Substitutions at an antibody interface on a cystatin

E15 is the residue that most marks this site on the target: an acid on a helix, approached by several side chains of the antibody heavy chain. The target is a cystatin, a member of a family best known for inhibiting cysteine proteases. Around E15 lie more of the same helix (A14, Q18, I19), K10 in the loop before it, a sheet surface that includes Y43, T45, V47, I51 and Y53, and a stretch from L73 to N77. The binder is an antibody Fv with a heavy chain (HC) and a light chain (LC), each numbered sequentially from its first residue. In the starting model, HC covers the helix and the sheet, while LC sits over H75 and N77. All structures here are modelled, and each effect on binding is a computational call, drawn from how a structure prediction model scored the interface; nothing is measured.

Target sequence: MSCGGLSEPKAATAETQQITQEIKSQLEEKESRKFDIFDAVSYKTQVVAGINYFIKIHVGNEEYFHVRVYQRLPHENKPVELTNYQSKKEKHEDLTYF

Starting design, which serves as the template: VH: QVQLVQSGAEVKKPGSSVKVSCKASGGTFDVDFEAISWVRQAPGQGLEWMGGIILINGAANYAQKFQGRVTITADESTSTAYMELSSLRSEDTAVYYCARRHYILFKEVWGQGTTVTVSS VL: DIQMTQSPSSVSTSVGDRVTITCRASQDISKYLAWYQQKPGKAPKLLIYDATKLESGVPSRFSGSGSGTDFTLTISTLQPEDFATYYCQQYNSLPYTFGGGTKVDIK

Here is the predicted structure of the unmutated complex.
């Protein structure tokens, strides 16, 4: 079991990028800016009543966000939701629980 | 290209159990994003969903018809899923398929099917 | 359980014809419907997911429409390889359920 129930870090996949794309507009609204670069870099998972994804997102110019995205289990067929985030993260800064 | 390879055909007596395996070949399960379903098809009949398992948390769900008789499990280290059906009856004679559904990108791979024949 | 009523149960048709198959859900399933093609002795093949989205590698003559309770699979210009049995499946709610199938045969 990982620390705090989080998985070990994993490199982003096409699935991670799809999740990242699905919450892009939610983050853009909260940040009042548009992102031309919005690339998932890495992620961790946490199993709760659904799945929390903690994703490191590169937005260009050596700028990173850490986001928490909640996905209900597949059989519930609900969209993913941006539930929290941290701005101004460093490239090598660990994904942690928040 | 990942394929699902199922165990071979089985002939069973009423009242016994069968355990069908479904192994990923040419790759492994993607535990974070995949679920395994089991679907059967009796001779000359349609498709029937039996149940499935979400790999990241091991949560299994079953159709009510099979509740109490079916157990679906997965072994991540061997990338193999299992379906065990107990208290077999003649109407359980069918081809049993496993299917891997990738629930983010919605990709699907099916096994070749396993024929289970229940006869006295 | 959500019942999926598929019609017709069979259709006799010719290469080049337009084929329409319908599927009706006993309750609202939003867009969460898949269409499968199955040939004898083979596993089902996914054609359409989320009611309208074409699976990778599936010819564009296949299309899906509908939402809620009423859904349609259309084959715009039937090809010889399209003679098969077609199934809808809802995945809105557990247990997932299939329609009874539609056999598309050569006339």
């Amino acid at each position: 079991m990982s620390c705090g129930g989080l998985s070990e870090p994993k490199a982003a996949t096409a699935e991670t990028q799809q999740i990242t794309q699905e919450i892009k507009s939610q983050l853009e609204e909260k940040e009042s800016r548009k992102f031309d670069i919005f690339d998932a870099v890495s992620y961790k998972t946490q199993v709760v009543a659904g799945i929390n994804y903690f994703i490191k997102i590169h937005v260009g110019n050596e700028e990173y966000f850490h986001v928490r995205v909640y996905q209900r289990l597949p059989h519930e067929n609900k969209p993913v939701e941006l539930t929290n985030y941290q701005s101004k993260k460093e490239k090598h800064e660990d994904l942690t629980y928040f | 290209q990942v394929q699902l390879v199922q165990s071979g055909a089985e002939v069973k007596k009423p009242g016994s159990s069968v355990k069908v395996s479904c192994k990923a070949s040419g790759g492994t399960f993607d535990v974070d994003f995949e679920a395994i379903s089991w679907v059967r098809q009796a001779p000359g009949q349609g498709l029937e969903w039996m149940g499935g398992i979400i790999l990241i948390n091991g949560a299994a769900n079953y159709a009510q018809k099979f509740q109490g008789r079916v157990t679906i499990t997965a072994d991540e280290s061997t990338s193999t899923a299992y379906m065990e059906l107990s208290s077999l009856r003649s109407e359980d004679t069918a081809v049993y398929y496993c299917a891997r559904r990738h629930y983010i990108l919605f990709k699907e791979v099916w096994g070749q099917g396993t024929t289970v024949t229940v006869s006295s | 359980d959500i019942q999926m009523t598929q019609s017709p149960s069979s259709v006799s048709t010719s290469v080049g014809d337009r084929v329409t198959i319908t599927c009706r859900a006993s309750q609202d399933i939003s867009k969460y419907l898949a269409w499968y093609q199955q040939k004898p002795g083979k596993a089902p093949k996914l054609l359409i997911y989320d009611a309208t989205k074409l699976e990778s590698g599936v010819p564009s003559r296949f299309s899906g429409s509908g939402s809620g309770t009423d859904f349609t699979l259309t084959i715009s210009t039937l090809q010889p390889e399209d003679f098969a049995t077609y199934y809808c499946q809802q995945y809105n709610s557990l247990p997932y359920t299939f329609g009874g199938g539609t056999k598309v045969d050569i006339k």

The first design carries two substitutions in CDR-H1, D to L at position 32 and F to V at position 33 of HC. In the template, D32 forms a salt bridge with target K10 and a hydrogen bond with Y43, and F33 lies against E15, Y43 and Y53. The predicted call is that the pair greatly reduces binding, so the template stays. Neither new side chain settles into a reliable modelled position. Leucine cannot replace the charge of D32, and valine is smaller than phenylalanine; either loss may contribute, and the design does not separate them.

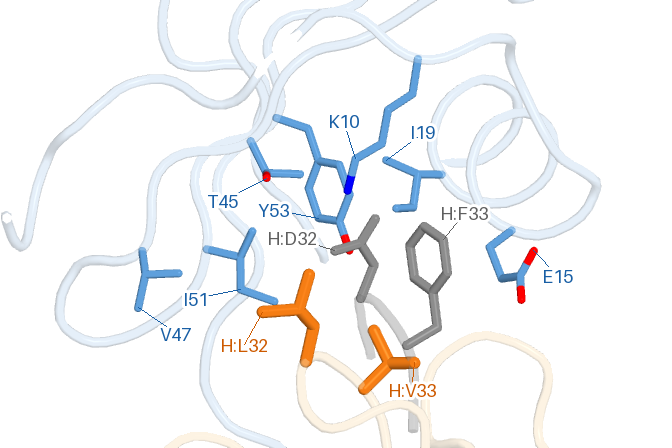
HC D32L and F33V, with the old side chains in gray, the new ones in orange and target residues K10, E15, I19, T45, V47, I51 and Y53 in blue. Only one of the repeated predictions is pictured each time, with dashes for its possible hydrogen bonds; the text counts only contacts that most of the models share.

The next design makes one substitution in CDR-L3, N to G at position 92 of LC. N92 reaches target N77 through a hydrogen bond from its own backbone. The N92G variant is predicted to bind about as strongly as the template, which is kept. G92 makes the same backbone hydrogen bond, which likely explains why the loss of the side chain matters so little.

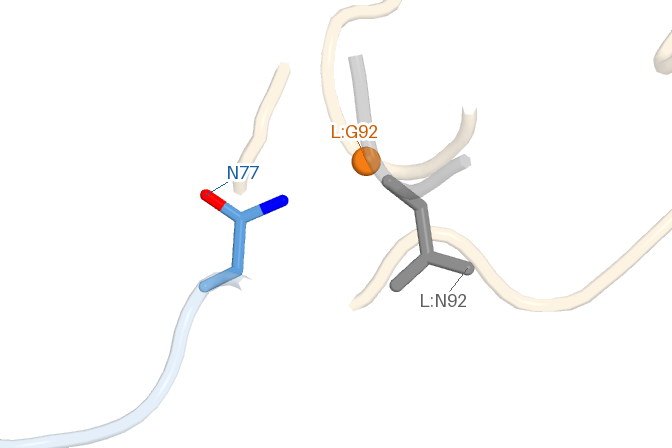
LC N92G beside target N77.

A single substitution follows, F to N at position 33 of HC, where the phenylalanine touches E15, Y43 and Y53 of the target. Predicted affinity relative to the template falls far, and N33 is not carried forward. The asparagine has no dependable placement in the model. A likely reason is that a small polar side chain cannot replace the broad hydrophobic ring between the two target tyrosines and E15.

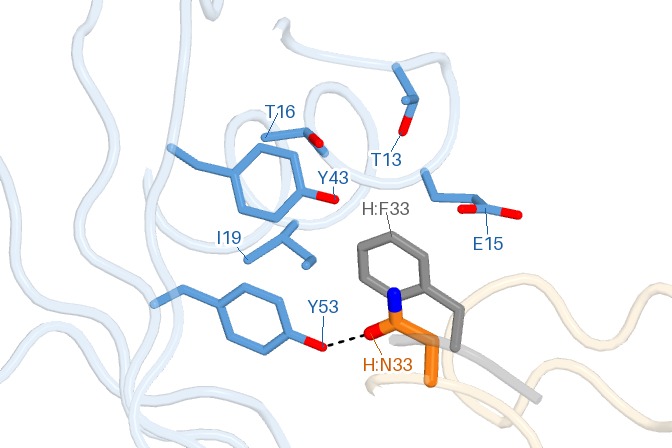
HC F33N, with target residues T13, E15, T16, I19, Y43 and Y53.

In CDR-H3, the substitution is H to N at position 102 of HC. H102 hydrogen-bonds to target E15 and rests against it. The predicted call is that N102 enhances binding by a large margin, and this design becomes the template. N102 keeps both the hydrogen bond and the close contact with E15, so the modelled contacts do not explain the gain.

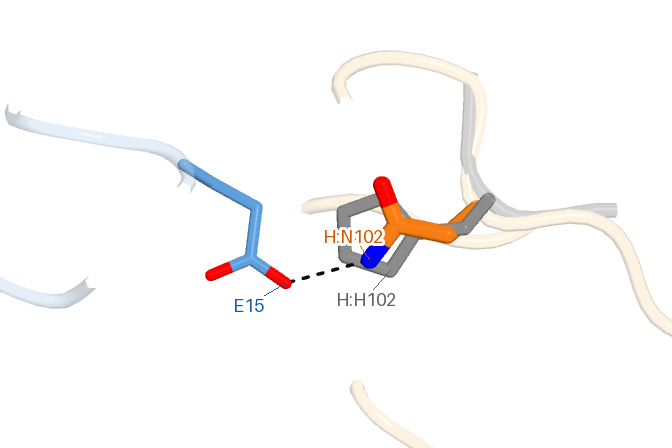
HC H102N beside target E15.

Two substitutions come together next: L to I at position 105 of HC and Y to D at position 32 of LC. L105 covers A14, E15 and Q18 on the target helix, and LC Y32 hydrogen-bonds through its side chain to the backbone of N77 while lying against that residue. The double variant is predicted to bind less strongly, and the template with N102 stays. I105 now touches only E15. LC D32 still contacts and hydrogen-bonds to N77, but the backbone hydrogen bonds from LC Y91 and N92 disappear. The reduced contact on both chains may account for the drop, though the share of each substitution is unknown.

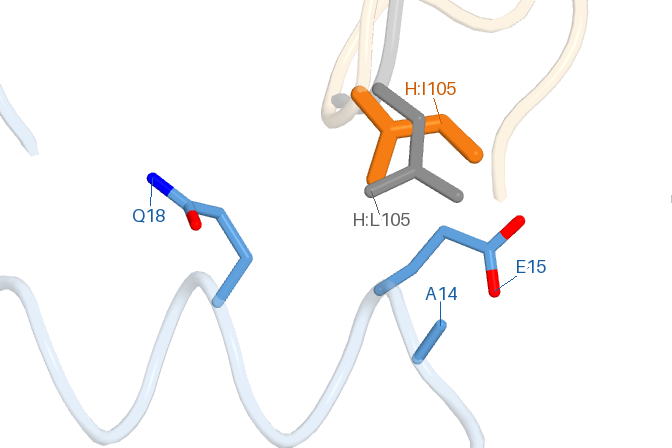
HC L105I, with target residues A14, E15 and Q18.

Another pair on HC combines F to N at position 33 with N to L at position 61. F33 keeps its place against E15, Y43 and Y53 in the template, and N61 in CDR-H2 has only a slight contact with H75. Predicted affinity relative to the template drops steeply, and neither change is retained. The model places neither new side chain with confidence. The loss of the aromatic ring at position 33 is a plausible cause, but the pair does not show what L61 does.

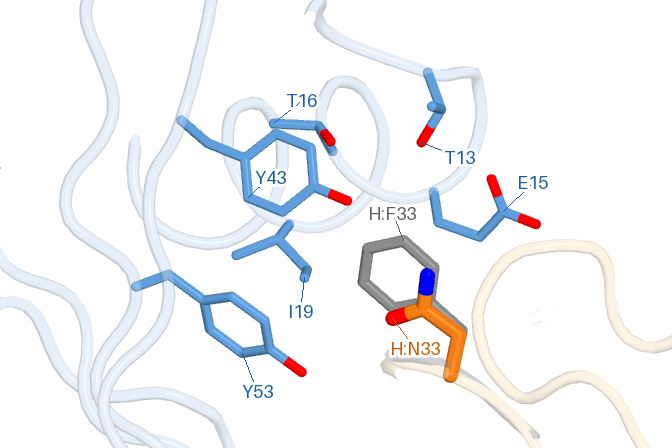
HC F33N laid onto the pose of the earlier design, with target residues T13, E15, T16, I19, Y43 and Y53.

Position 33 of HC is changed alone once more, this time from F to H, with the same three target contacts at stake. The predicted call is that H33 reduces binding, and F33 remains in the template. The histidine still touches E15 and Y53 but not Y43, and HC I56 loses its contact with T45. Histidine is aromatic but smaller and more polar than phenylalanine, which probably makes it only a partial substitute.

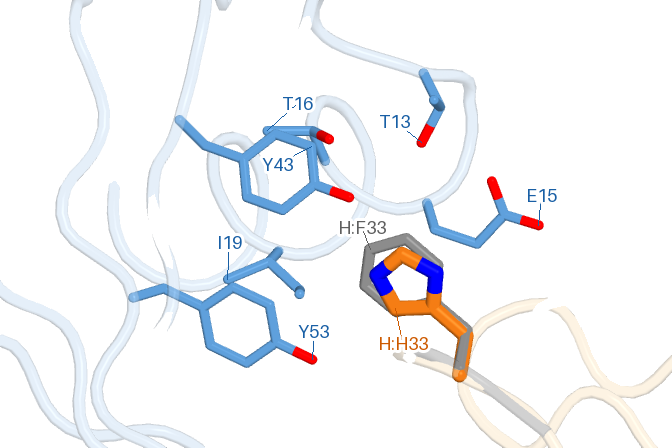
HC F33H, with target residues T13, E15, T16, I19, Y43 and Y53.

The following design changes two LC tyrosines, Y to M at position 32 and Y to P at position 96. Y32 has its side-chain hydrogen bond to the N77 backbone, and Y96 lies against H75. The double variant is predicted to bind far less strongly, so both tyrosines stay. The modelled pose shifts: M32 now rests on K78 and P79, P96 has no lasting target contact, and the backbone hydrogen bonds from Y91 and N92 to N77 give way to one from N92 to K78. Neither new side chain can supply the tyrosine hydroxyl or aromatic ring, which may weaken the hold on this edge, but the two effects cannot be separated.

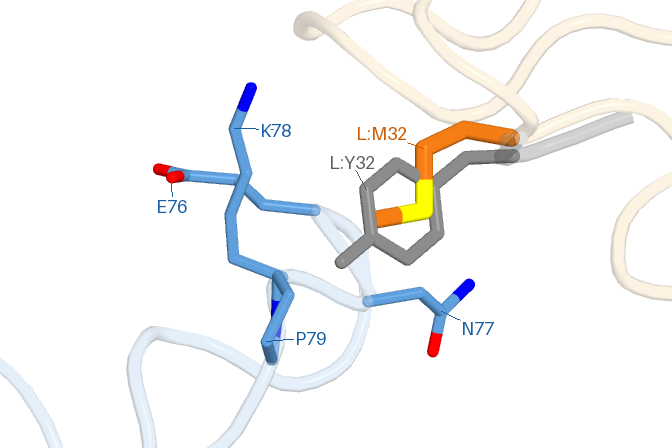
LC Y32M, with the old binder laid onto the new pose and target residues E76, N77, K78 and P79.

On HC, F to V at position 33 is paired with N to W at position 57. F33 contacts E15, Y43 and Y53, while N57 only grazes V47 and L73. Predicted affinity relative to the template falls by a large amount, and the template is unchanged. Both new side chains lack a trustworthy position in the model. Valine's smaller, non-aromatic side chain is a likely contributor; the effect of W57 is not isolated.

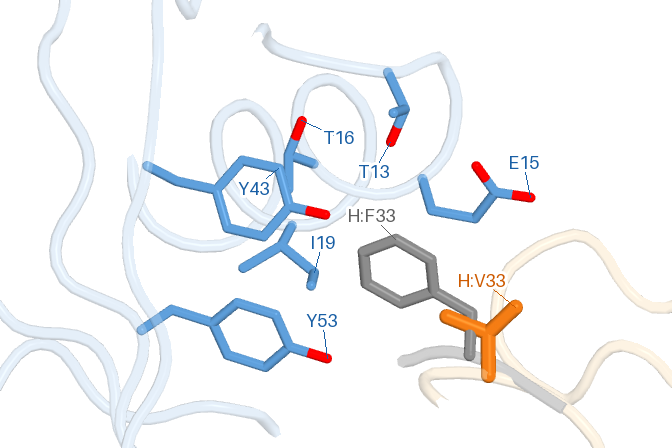
HC F33V, with target residues T13, E15, T16, I19, Y43 and Y53.

Two further HC substitutions are D to N at position 30 in CDR-H1 and A to K at position 59 in CDR-H2. D30 places a negative charge near the negative E15, and A59 has no stable contact with the target. The predicted call is that the pair enhances binding, and both substitutions enter the template alongside N102. N30 now hydrogen-bonds to E15, whereas K59 still touches nothing steadily. Removing a like-charge clash is a reasonable explanation, although a contribution from K59 is not excluded.

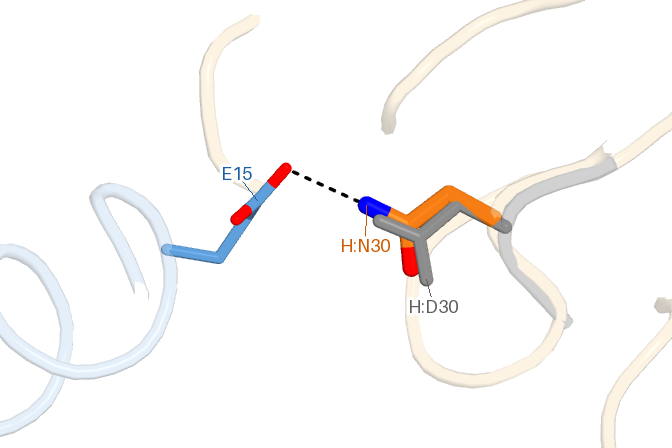
HC D30N beside target E15.

On LC, the substitution is S to D at position 30 in CDR-L1, a residue without a steady target contact. The S30D variant is predicted to bind about as strongly as the template, which is kept. D30 of LC also makes no steady contact, in keeping with the lack of a clear effect.

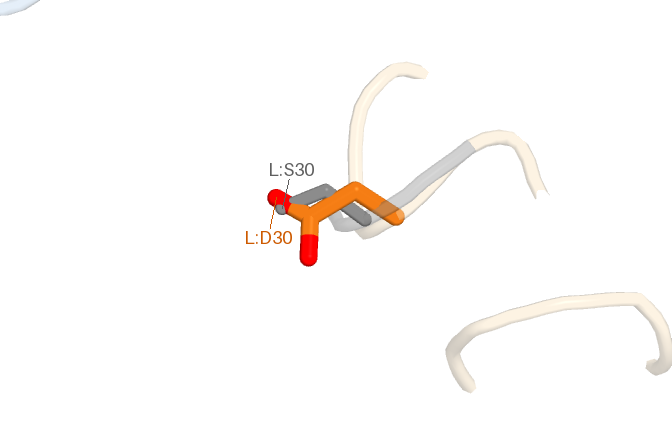
LC S30D, with no target residue close enough to be drawn.

The two chains are then changed together, D to Y at position 32 of HC and Y to F at position 32 of LC. HC D32 has its salt bridge with K10 and its hydrogen bond with Y43; LC Y32 has its hydrogen bond to the N77 backbone. Predicted affinity relative to the template falls far, and both original residues stay. HC Y32 lies against K10 and T45, without the salt bridge, and LC F32 still touches N77 but lacks the hydroxyl for the hydrogen bond. Contacts from HC I56 to T45 and from LC Y96 to H75 also vanish. The lost polar interactions probably matter, in proportions this design leaves open.

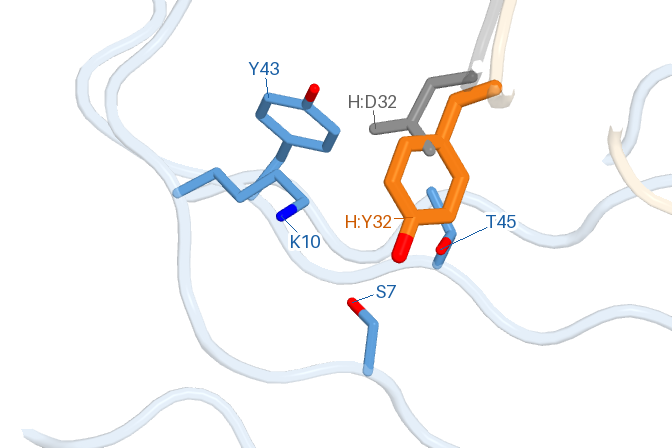
HC D32Y, with target residues S7, K10, Y43 and T45.

The next pair is N to T at position 61 of HC and Y to V at position 96 of LC. N61 has its slight contact with H75, and Y96 lies more firmly against the same residue. The predicted call is that the pair reduces binding, and the template holds. Neither T61 nor V96 keeps a steady target contact, while HC D32 gains contact with K10 and HC Y103 with I51. Valine is smaller than tyrosine and has no ring, which may explain the lost contact with H75.

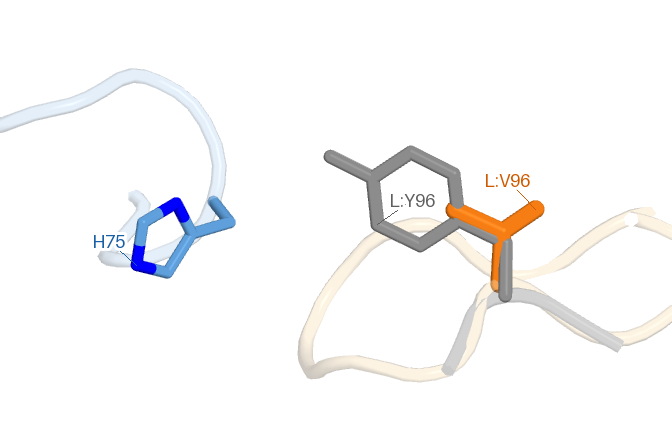
LC Y96V beside target H75.

Position 30 of HC is then changed from N to D, together with I to D at position 54 in CDR-H2. N30 hydrogen-bonds to E15, and I54 covers L73 and P74. The double variant is predicted to bind far less strongly, and neither aspartate is carried forward. D30 again sets a like charge close to E15, and D54 touches P74 but no longer L73. Repulsion at E15 and a charged group at a hydrophobic contact are both plausible causes.

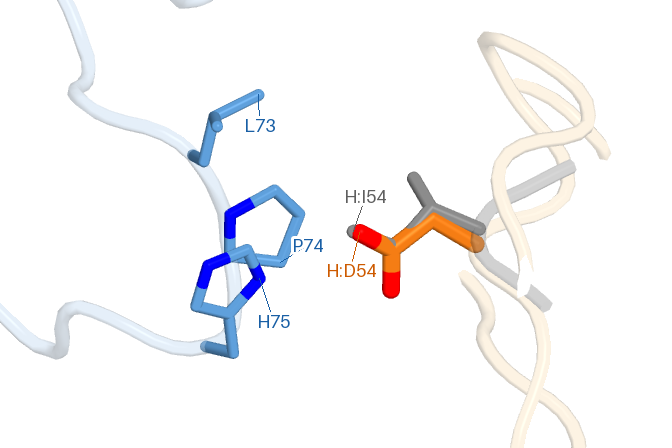
HC I54D, with target residues L73, P74 and H75.

A further HC pair joins I to L at position 54 with N to E at position 102. I54 again covers L73 and P74, and N102 has its hydrogen bond and close contact with E15. Predicted affinity relative to the template falls, and the template stands. L54 keeps only P74; E102 still touches E15 but brings a like charge, and the hydrogen bond from N30 to E15 is lost, though D32 gains contact with K10. Charge repulsion is the likeliest single reason, with the part played by L54 unresolved.

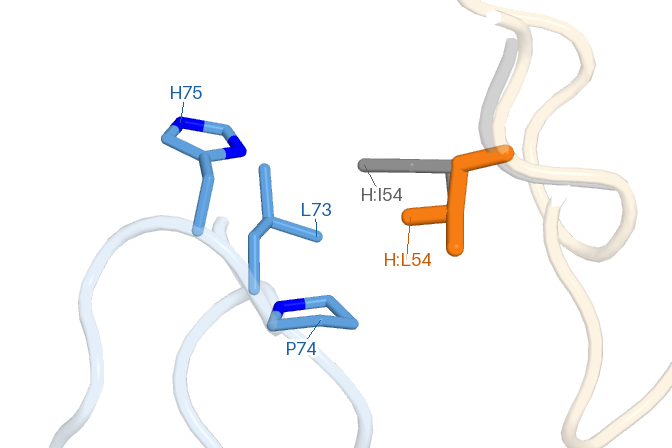
HC I54L, with target residues L73, P74 and H75.

The best design overall is therefore the one that carries N30, K59 and N102 on HC, with LC unchanged from the start. Its predicted binding is far stronger than that of the starting design.

Final design: VH: QVQLVQSGAEVKKPGSSVKVSCKASGGTFNVDFEAISWVRQAPGQGLEWMGGIILINGKANYAQKFQGRVTITADESTSTAYMELSSLRSEDTAVYYCARRNYILFKEVWGQGTTVTVSS VL: DIQMTQSPSSVSTSVGDRVTITCRASQDISKYLAWYQQKPGKAPKLLIYDATKLESGVPSRFSGSGSGTDFTLTISTLQPEDFATYYCQQYNSLPYTFGGGTKVDIK

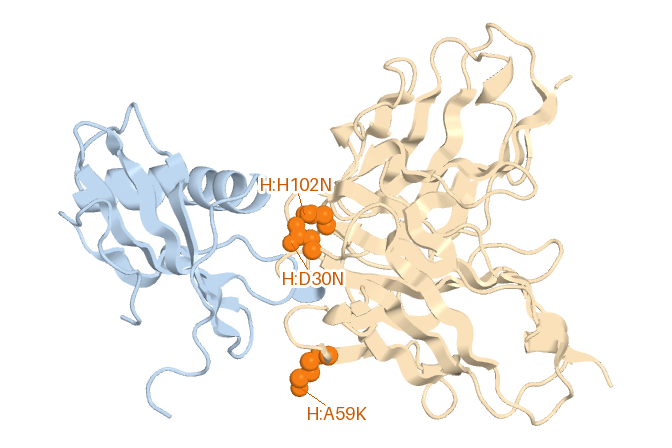
The whole final complex, with the target in pale blue, the binder in pale orange and the side chains that differ from the start as orange spheres.

Taken together, the predictions favor a binder that meets E15 with neutral polar side chains. Asparagine at HC 102 is the clearest case, since it is tested alone; asparagine at HC 30 is also favored, but always in company with another change. Acids at either position look best avoided, though they too are judged only within pairs. HC 33 calls for phenylalanine: valine and asparagine fare much worse, and histidine also falls short. HC D32 appears to suit K10 and Y43, and its replacements by leucine and tyrosine fail only in combined designs. Isoleucine at HC 54, against L73 and P74, and leucine at HC 105, on the helix, are likewise supported by pairs alone. HC I56 fills the hydrophobic patch of T45, V47 and I51 in the model but is never changed. On LC, tyrosines at 32 and 96 seem to suit N77 and H75, again with the doubt that paired changes leave. The contact from LC 92 comes from the backbone, so its side chain is freer to vary, and LC 30, away from the target, tolerates a change without clear gain.